The target is an NHL repeat-containing protein from Rotaria, possibly a single domain of it.

Target sequence: MDENGSLYVVDFARNEVRRYRRGESQGTVVAGGNGSGNRLDQLSYLAFVFVDRDHSVYVSDWDNHRVMKWVEGAKEGIVVAGGQAHGNGLAQLYNPRGVVVDQLGTVYVADLENNRIMRWLKGATQGNVVIGGNGAGEQLNQLNGPIGLSFDRYSNLYVIDPGNSRVQRFSIE

Starting binder sequence: SKDLKKKLEYYAEVAKIARKLIRLVTKMISETDDEEFKKDLEEIKVALAEVDKFMSDENAKILVKLIVKLLKVVIEYDEKNS

Folding the sequences together gives this model.
Amino acid sequence: MDENGSLYVVDFARNEVRRYRRGESQGTVVAGGNGSGNRLDQLSYLAFVFVDRDHSVYVSDWDNHRVMKWVEGAKEGIVVAGGQAHGNGLAQLYNPRGVVVDQLGTVYVADLENNRIMRWLKGATQGNVVIGGNGAGEQLNQLNGPIGLSFDRYSNLYVIDPGNSRVQRFSIE
Amino acid sequence: SKDLKKKLEYYAEVAKIARKLIRLVTKMISETDDEEFKKDLEEIKVALAEVDKFMSDENAKILVKLIVKLLKVVIEYDEKNS
Repeated sequence: MDENGSLYVVDFARNEVRRYRRGESQGTVVAGGNGSGNRLDQLSYLAFVFVDRDHSVYVSDWDNHRVMKWVEGAKEGIVVAGGQAHGNGLAQLYNPRGVVVDQLGTVYVADLENNRIMRWLKGATQGNVVIGGNGAGEQLNQLNGPIGLSFDRYSNLYVIDPGNSRVQRFSIE
Repeated sequence: SKDLKKKLEYYAEVAKIARKLIRLVTKMISETDDEEFKKDLEEIKVALAEVDKFMSDENAKILVKLIVKLLKVVIEYDEKNS
């Protein structure tokens, strides 16, 4: 969660992310913090946070079916994935969970209710299915409630697939 | 209130995920001979059990951290053995 010794803390009750620098007793709101809702300065039941090297904060905004990006110092976020009505279309998400972002700004998200991992290139208006999207199940092209994902140093994607009691590794481009 | 009801529903989801993760980690522990990996998994399992016991904002934060830690532990183990 921190590469410069700063701690990023999710406050579910306030629907905000706070950053605490080393030695600070008070944090700074870096995402959300304007009540629960779907406005660009709001979040609703956020689940996961990813912080990139530029200190942008990516948040899976669970109840709003979107991933938001908050550039350091911004008063409101940018929708970088989802943000339409929930659903299984390529521009949609349904209760997104884990989120990671690569060095090119590509957003990978565990799209839990659609049993798929989606990828959104920087600036894209819709995503591509990377893994799953073939119904809930145990087959190699299926997932069951994916929640967490991460890259190893060789750019393989690891996915926690708890409905199938497994962690899977995928080679992606 | 409405806020309390929705918060309790959210906490129930956190507990449900924790229980599924406990089953996953338990299976992984039973499948490995690597004592360091097993020790890391046991620590995660114990922490997940605490998340399952109590409904709180703190436990929701802990669950997310444990998901991230599980991924880190699995990745490190795979990289060591590849």

Every structure and outcome here is a computed prediction, with no binding measured in the laboratory.

## Positions 17 and 71

The first variant combines Ile17Glu in binder helix 1 with Leu71Tyr in helix 3, and predicted affinity falls. Glu17 gains a salt bridge to target Arg97. Tyr71 keeps the leucine's packing on target Gly148, Leu149, Ser150, Tyr158 and Ile160 and adds backbone hydrogen bonds, but binder Val74 loses target Tyr158. The larger ring may unsettle its neighbors, although either substitution could be responsible. The starting design remains the baseline, the best design so far.

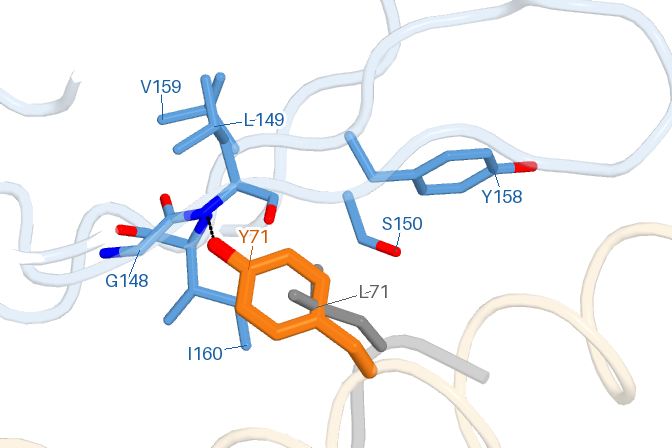
Leu71Tyr beside target Gly148, Leu149, Ser150, Tyr158 and Ile160, with the old side chain gray, the new one orange and target residues blue. These views use one predicted model apiece and draw its polar contacts as dashes; a bond that most other predictions lack is treated as absent in the text.

## Position 4

Leu4Glu, in helix 1, is predicted to be neutral and is not kept. Neither side chain makes steady contact with the target, which probably explains why adding a charge matters so little.

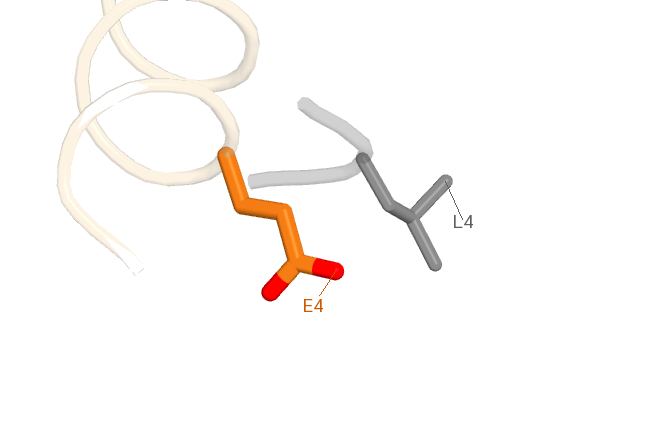
Leu4Glu, with no target residue close enough to draw.

## Positions 6 and 79

With Lys6Leu and Glu79Gln, the modelled interface deteriorates. Leu6 still rests on target Tyr45 but cannot form the lysine's salt bridge to Asp63. At the far end of helix 3, Gln79 hydrogen-bonds to target Asp152, removing a like-charge encounter but giving up the salt bridge to Arg153. Either lost charge pair could account for the decline, and the baseline stands.

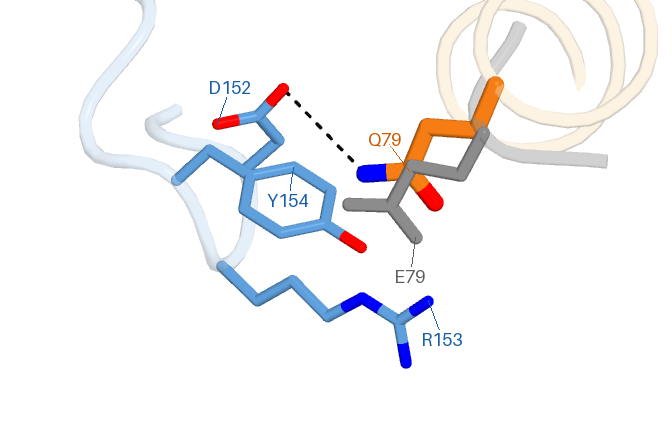
Glu79Gln near target Asp152, Arg153 and Tyr154.

## Position 21

Leu21Phe, in helix 1, is predicted to be harmful and is dropped. The leucine packs on target Ile147, and the ring extends that contact to Ile160 and Pro162. Meanwhile, binder Ile67 loses Ile147 and binder Leu71 loses Tyr158. Extra bulk on one helix seems to disturb the packing of another.

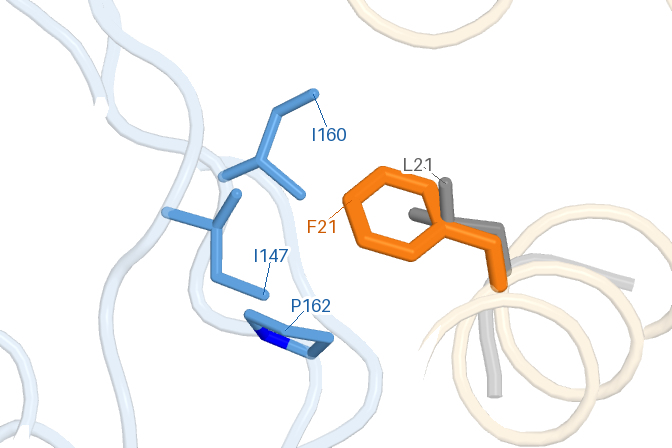
Leu21Phe beside target Ile147, Ile160 and Pro162.

## Positions 20 and 75

Lys20Leu with Ile75Asp is predicted to be strongly deleterious and is discarded. The variant has no reliable bound position, so its contacts cannot be read. In the baseline, Lys20 only grazes target Pro162, while Ile75 packs on Asp152 and Tyr158. Replacing that hydrophobic contact with a negative charge beside Asp152 is the likelier cause, though it is not tested alone.

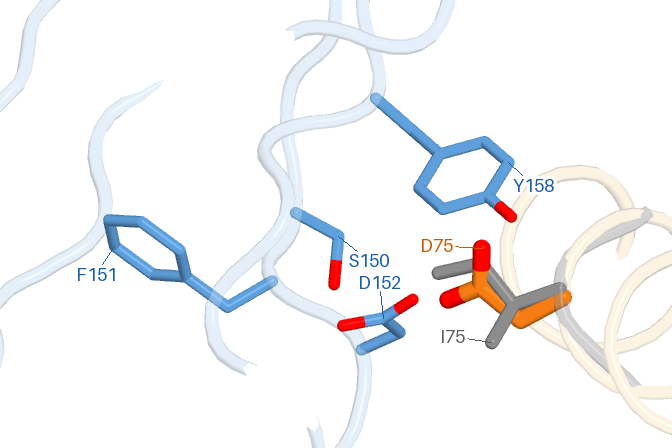
Ile75Asp, laid onto the baseline's pose, near target Ser150, Phe151, Asp152 and Tyr158.

## Position 39

Lys39Glu leaves predicted affinity about where it was. This helix 2 position has no steady target contact before or after, so the charge reversal probably goes unfelt at the interface. The baseline keeps its lysine.

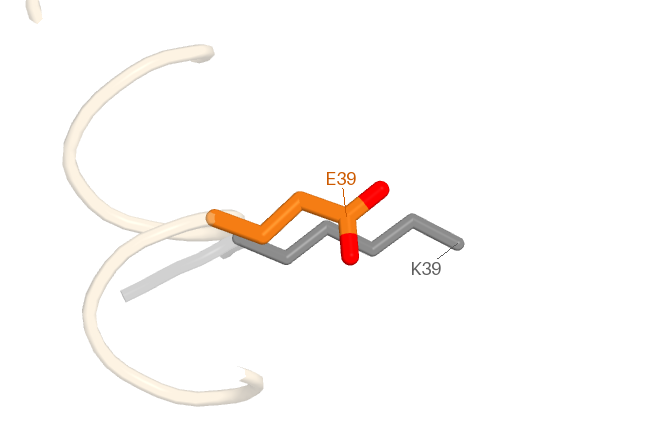
Lys39Glu, with no target residue within drawing range.

## Positions 64 and 79

Together, Val64Ile and Glu79Asp are predicted to be harmless, without displacing the baseline. In helix 3, Ile64 extends the valine's contact with target Phe48 to Phe12 and Ala47. Asp79 retains the salt bridge to target Arg153 and hydrogen-bonds to Tyr154. Both substitutions preserve the original chemistry, which may be why they are tolerated.

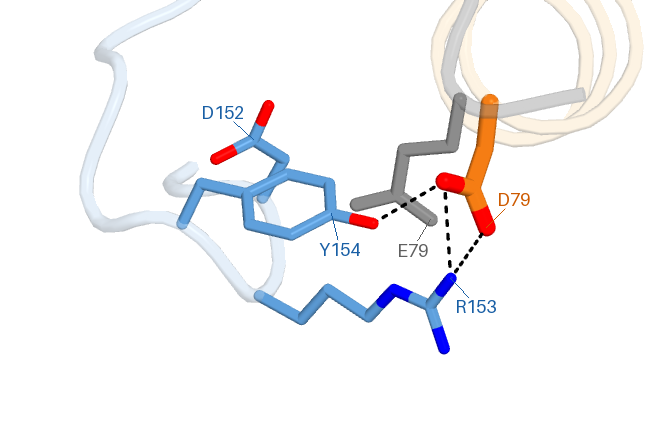
Glu79Asp near target Asp152, Arg153 and Tyr154.

## Positions 10 and 64

For Tyr10Arg with Val64Gly, the modelled interface is about as good as before, and neither is kept. In helix 1, Tyr10 lies against target Phe12, Tyr45 and Trp62. Of these, arginine keeps only Tyr45, but it adds a salt bridge to Asp63. Gly64 scarcely reaches target Ala47 and Phe48. The new charge pair may offset the lost packing, so neither position is shown to be unimportant.

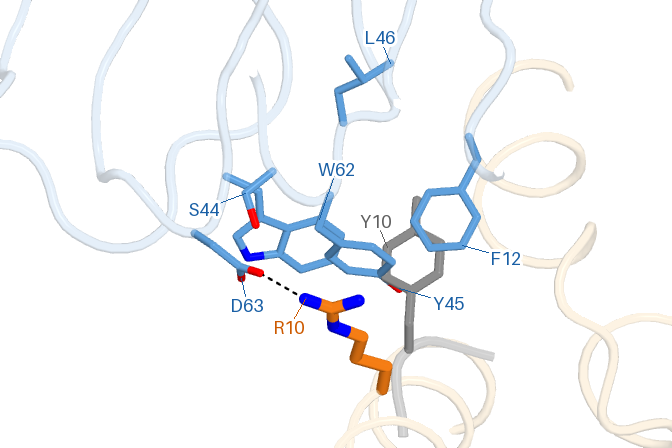
Tyr10Arg among target Phe12, Tyr45, Leu46, Trp62 and Asp63.

## Position 27

Predicted affinity falls with Lys27Tyr, so the lysine stays. From helix 1, Lys27 hydrogen-bonds to the backbone of target Ser165. Tyrosine merely brushes that residue, and binder Leu24 loses its contact with target Val167. A flexible side chain ending in an amine appears better able to reach this backbone than a rigid ring.

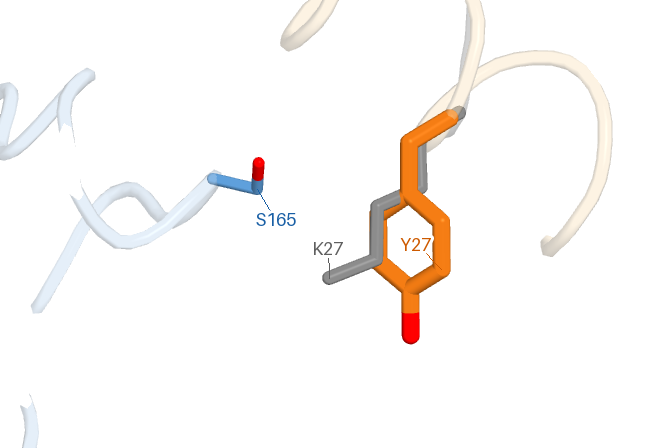
Lys27Tyr beside target Ser165.

## Position 57

Asp57Phe is predicted to be beneficial and becomes the new baseline. In helix 3, the aspartate lies against target Phe12, a poor partner for a negative charge. Phenylalanine packs on both Phe12 and Ala13, and this hydrophobic match plausibly drives the gain. Binder Lys6 and Glu13 also pick up contacts with target Trp62, suggesting that helix 1 settles differently too.

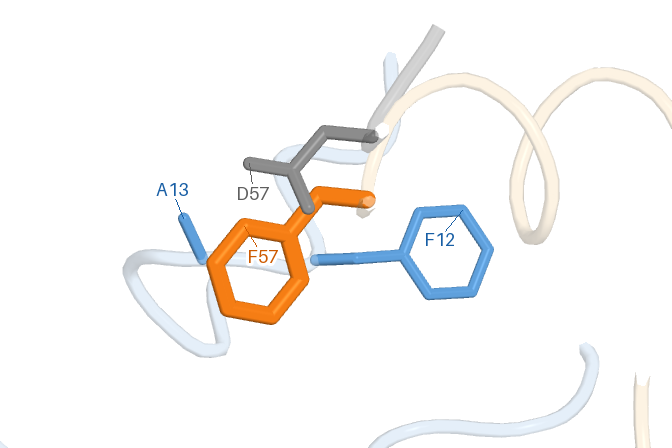
Asp57Phe against target Phe12 and Ala13.

## Positions 64 and 65

When Val64Met and Lys65Glu are added, the modelled interface improves, and both are carried forward. In the current baseline, Val64 touches target Phe12 and Phe48; the longer, flexible methionine also reaches Val10. Position 65 has no steady target contact with either charge. Methionine's reach, which the earlier isoleucine lacks, is the more evident explanation, but a contribution from Glu65 cannot be excluded.

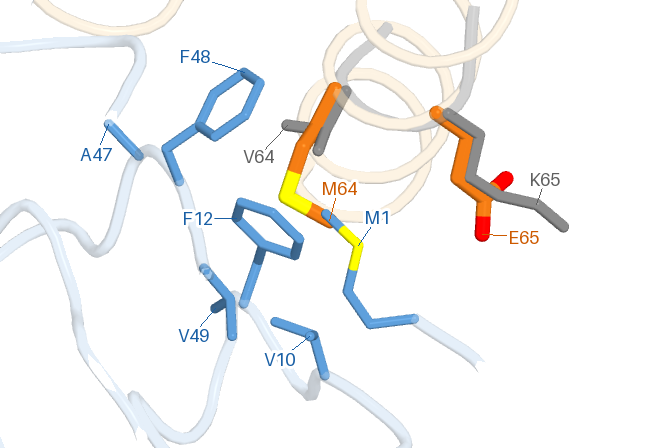
Val64Met and Lys65Glu, with target Val10, Phe12, Ala47, Phe48 and Val49 nearby.

## Positions 47 and 67

The pair Ala47Gly and Ile67Thr is predicted to be neutral and is not adopted. Binder position 47, in helix 2, makes no steady target contact. In helix 3, Ile67 packs on target Phe48, Ile147 and Ile160, and threonine loses only Ile160. Its similarly branched shape may preserve enough packing despite the polar hydroxyl.

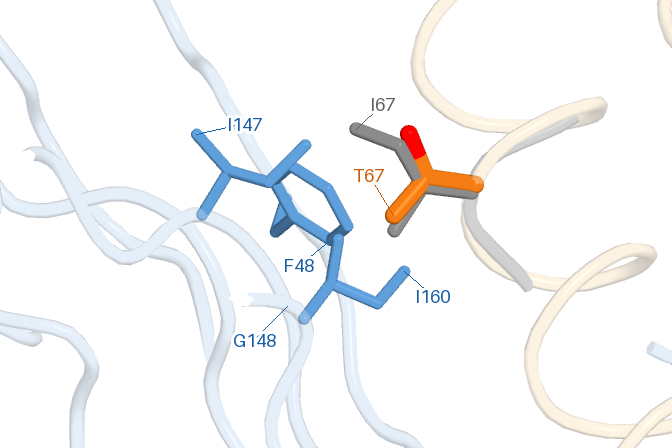
Ile67Thr near target Phe48, Ile147, Gly148 and Ile160.

## Position 68

Val68Gln, in helix 3, is predicted to be deleterious, and the baseline holds. Valine packs on target Phe48, whereas glutamine only skims Phe48 and Val49. Binder Glu13 also loses its contacts with target Trp62 and its salt bridge to Arg97. A polar amide probably suits this aromatic surface poorly, and the effect appears to spread to helix 1.

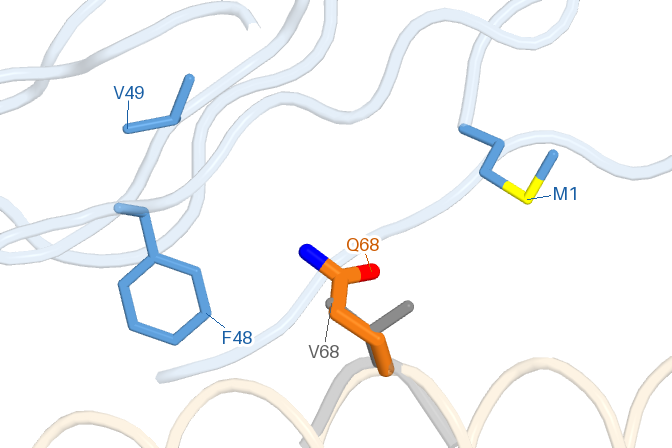
Val68Gln beside target Met1, Phe48 and Val49.

## Positions 9 and 55

Glu9Lys and Met55Tyr together lower predicted affinity and are set aside. Glu9, in helix 1, packs on target Trp62, but Lys9 has no steady contact, and binder Ile17 loses target Arg97. Position 55, in a loop, has no steady target contact in either form. The visible losses point toward position 9, though the tyrosine could act indirectly through the binder's fold.

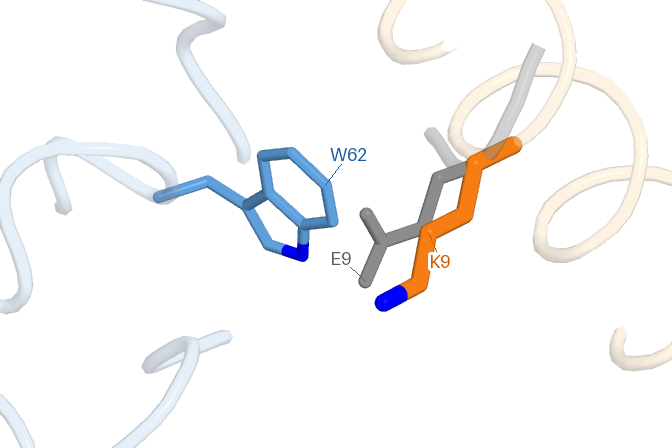
Glu9Lys near target Trp62.

## Position 6

With Lys6Phe, the modelled interface deteriorates sharply, so Lys6 is retained. The lysine lies along target Tyr45 and Trp62 and forms a salt bridge with Asp63; phenylalanine keeps only Tyr45. Binder Glu9 loses its packing on Trp62, while Tyr10 and Glu13 lose hydrogen bonds to the target. Like the earlier leucine, phenylalanine removes the positive charge, which seems to help anchor this end of helix 1.

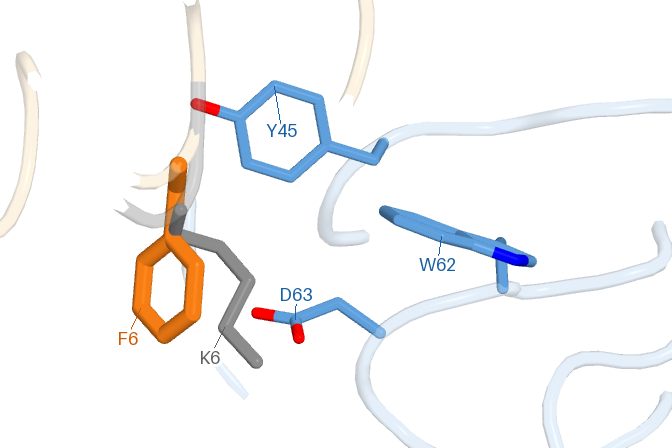
Lys6Phe among target Tyr45, Trp62 and Asp63.

## Positions 57 and 71

Predicted affinity falls steeply for Phe57Leu with Leu71Ala, and neither is kept. Leu57 still packs on target Phe12 and Ala13. Ala71, however, gives up the leucine's broad contact with the target strands and barely reaches Ser150 and Ile160. That lost packing is the likelier cause, although losing the ring at 57 may contribute. Alongside the earlier tyrosine variant, this suggests that leucine's size suits position 71.

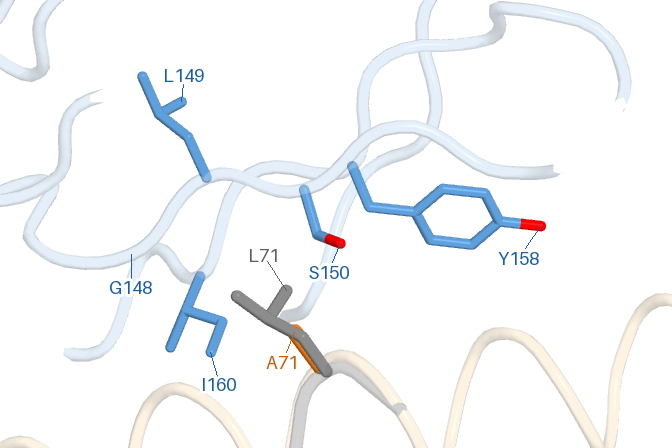
Leu71Ala beside target Gly148, Leu149, Ser150, Tyr158 and Ile160.

## Position 21 on the current baseline

Leu21Phe, now alongside Phe57, Met64 and Glu65, is predicted to be very harmful and is dropped. The ring touches target Ile160 and Pro162 but loses Ile147. Along helix 1, binder Lys7, Glu9 and Ile17 lose target Tyr45, Trp62 and Arg97, respectively. In both backgrounds, the ring appears to gain local contacts at the expense of the wider fit.

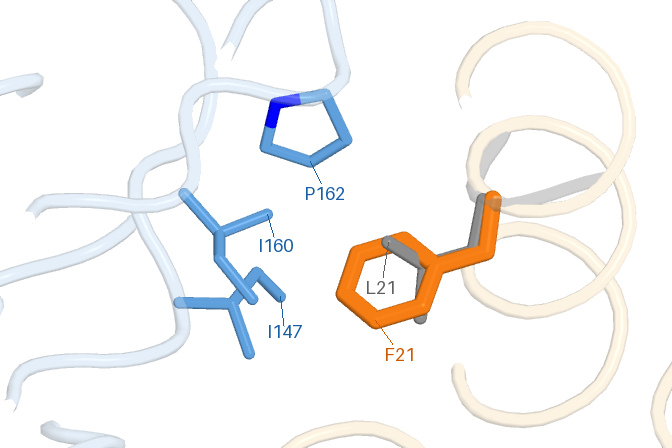
Leu21Phe near target Ile147, Ile160 and Pro162.

## The resulting design

The best design overall carries Asp57Phe, Val64Met and Lys65Glu. Its predicted affinity is far above that of the starting design, and its interface is modelled with confidence.

Final binder sequence: SKDLKKKLEYYAEVAKIARKLIRLVTKMISETDDEEFKKDLEEIKVALAEVDKFMSFENAKILMELIVKLLKVVIEYDEKNS

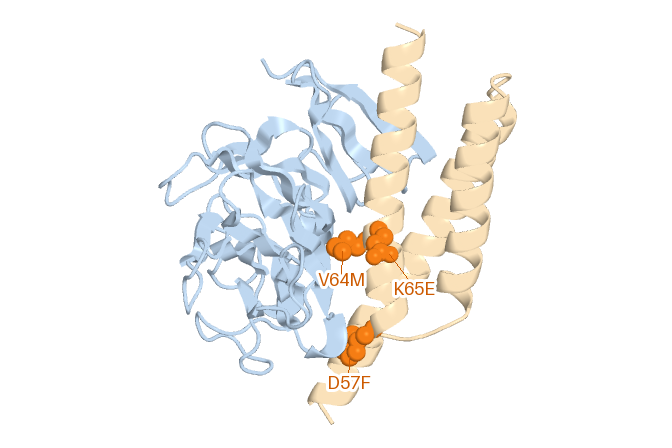
The whole final complex, with the target pale blue, the binder pale orange and side chains that differ from the start as orange spheres.

## What this target wants

The predictions favor a hydrophobic face on binder helix 3. That means phenylalanine at 57 against target Phe12 and Ala13, probably methionine at 64 reaching Val10, Phe12 and Phe48, and valine at 68 on Phe48. Leucine at 71 and isoleucine at 75 cover the strand surface around target Ser150 and Tyr158, while position 67 appears to tolerate threonine. An acidic residue at 79 is compatible with target Arg153.

On helix 1, the predictions favor Lys6 paired with target Asp63, Leu21 on Ile147, and Lys27 reaching the Ser165 backbone. Binder Glu9, Tyr10 and Glu13 gather around target Trp62, with Glu13 also pairing with Arg97.

The modelled outcomes argue against phenylalanine at binder position 6 or 21, tyrosine at 27 and glutamine at 68. Less certainly, because they come from paired substitutions, they also argue against lysine at 9, aspartate at 75, and a much larger or smaller residue at 71. Changes at 4 and 39, away from the target, offer little. Overall, the predictions favor fuller hydrophobic packing around target Phe12 that leaves the neighboring contacts in place.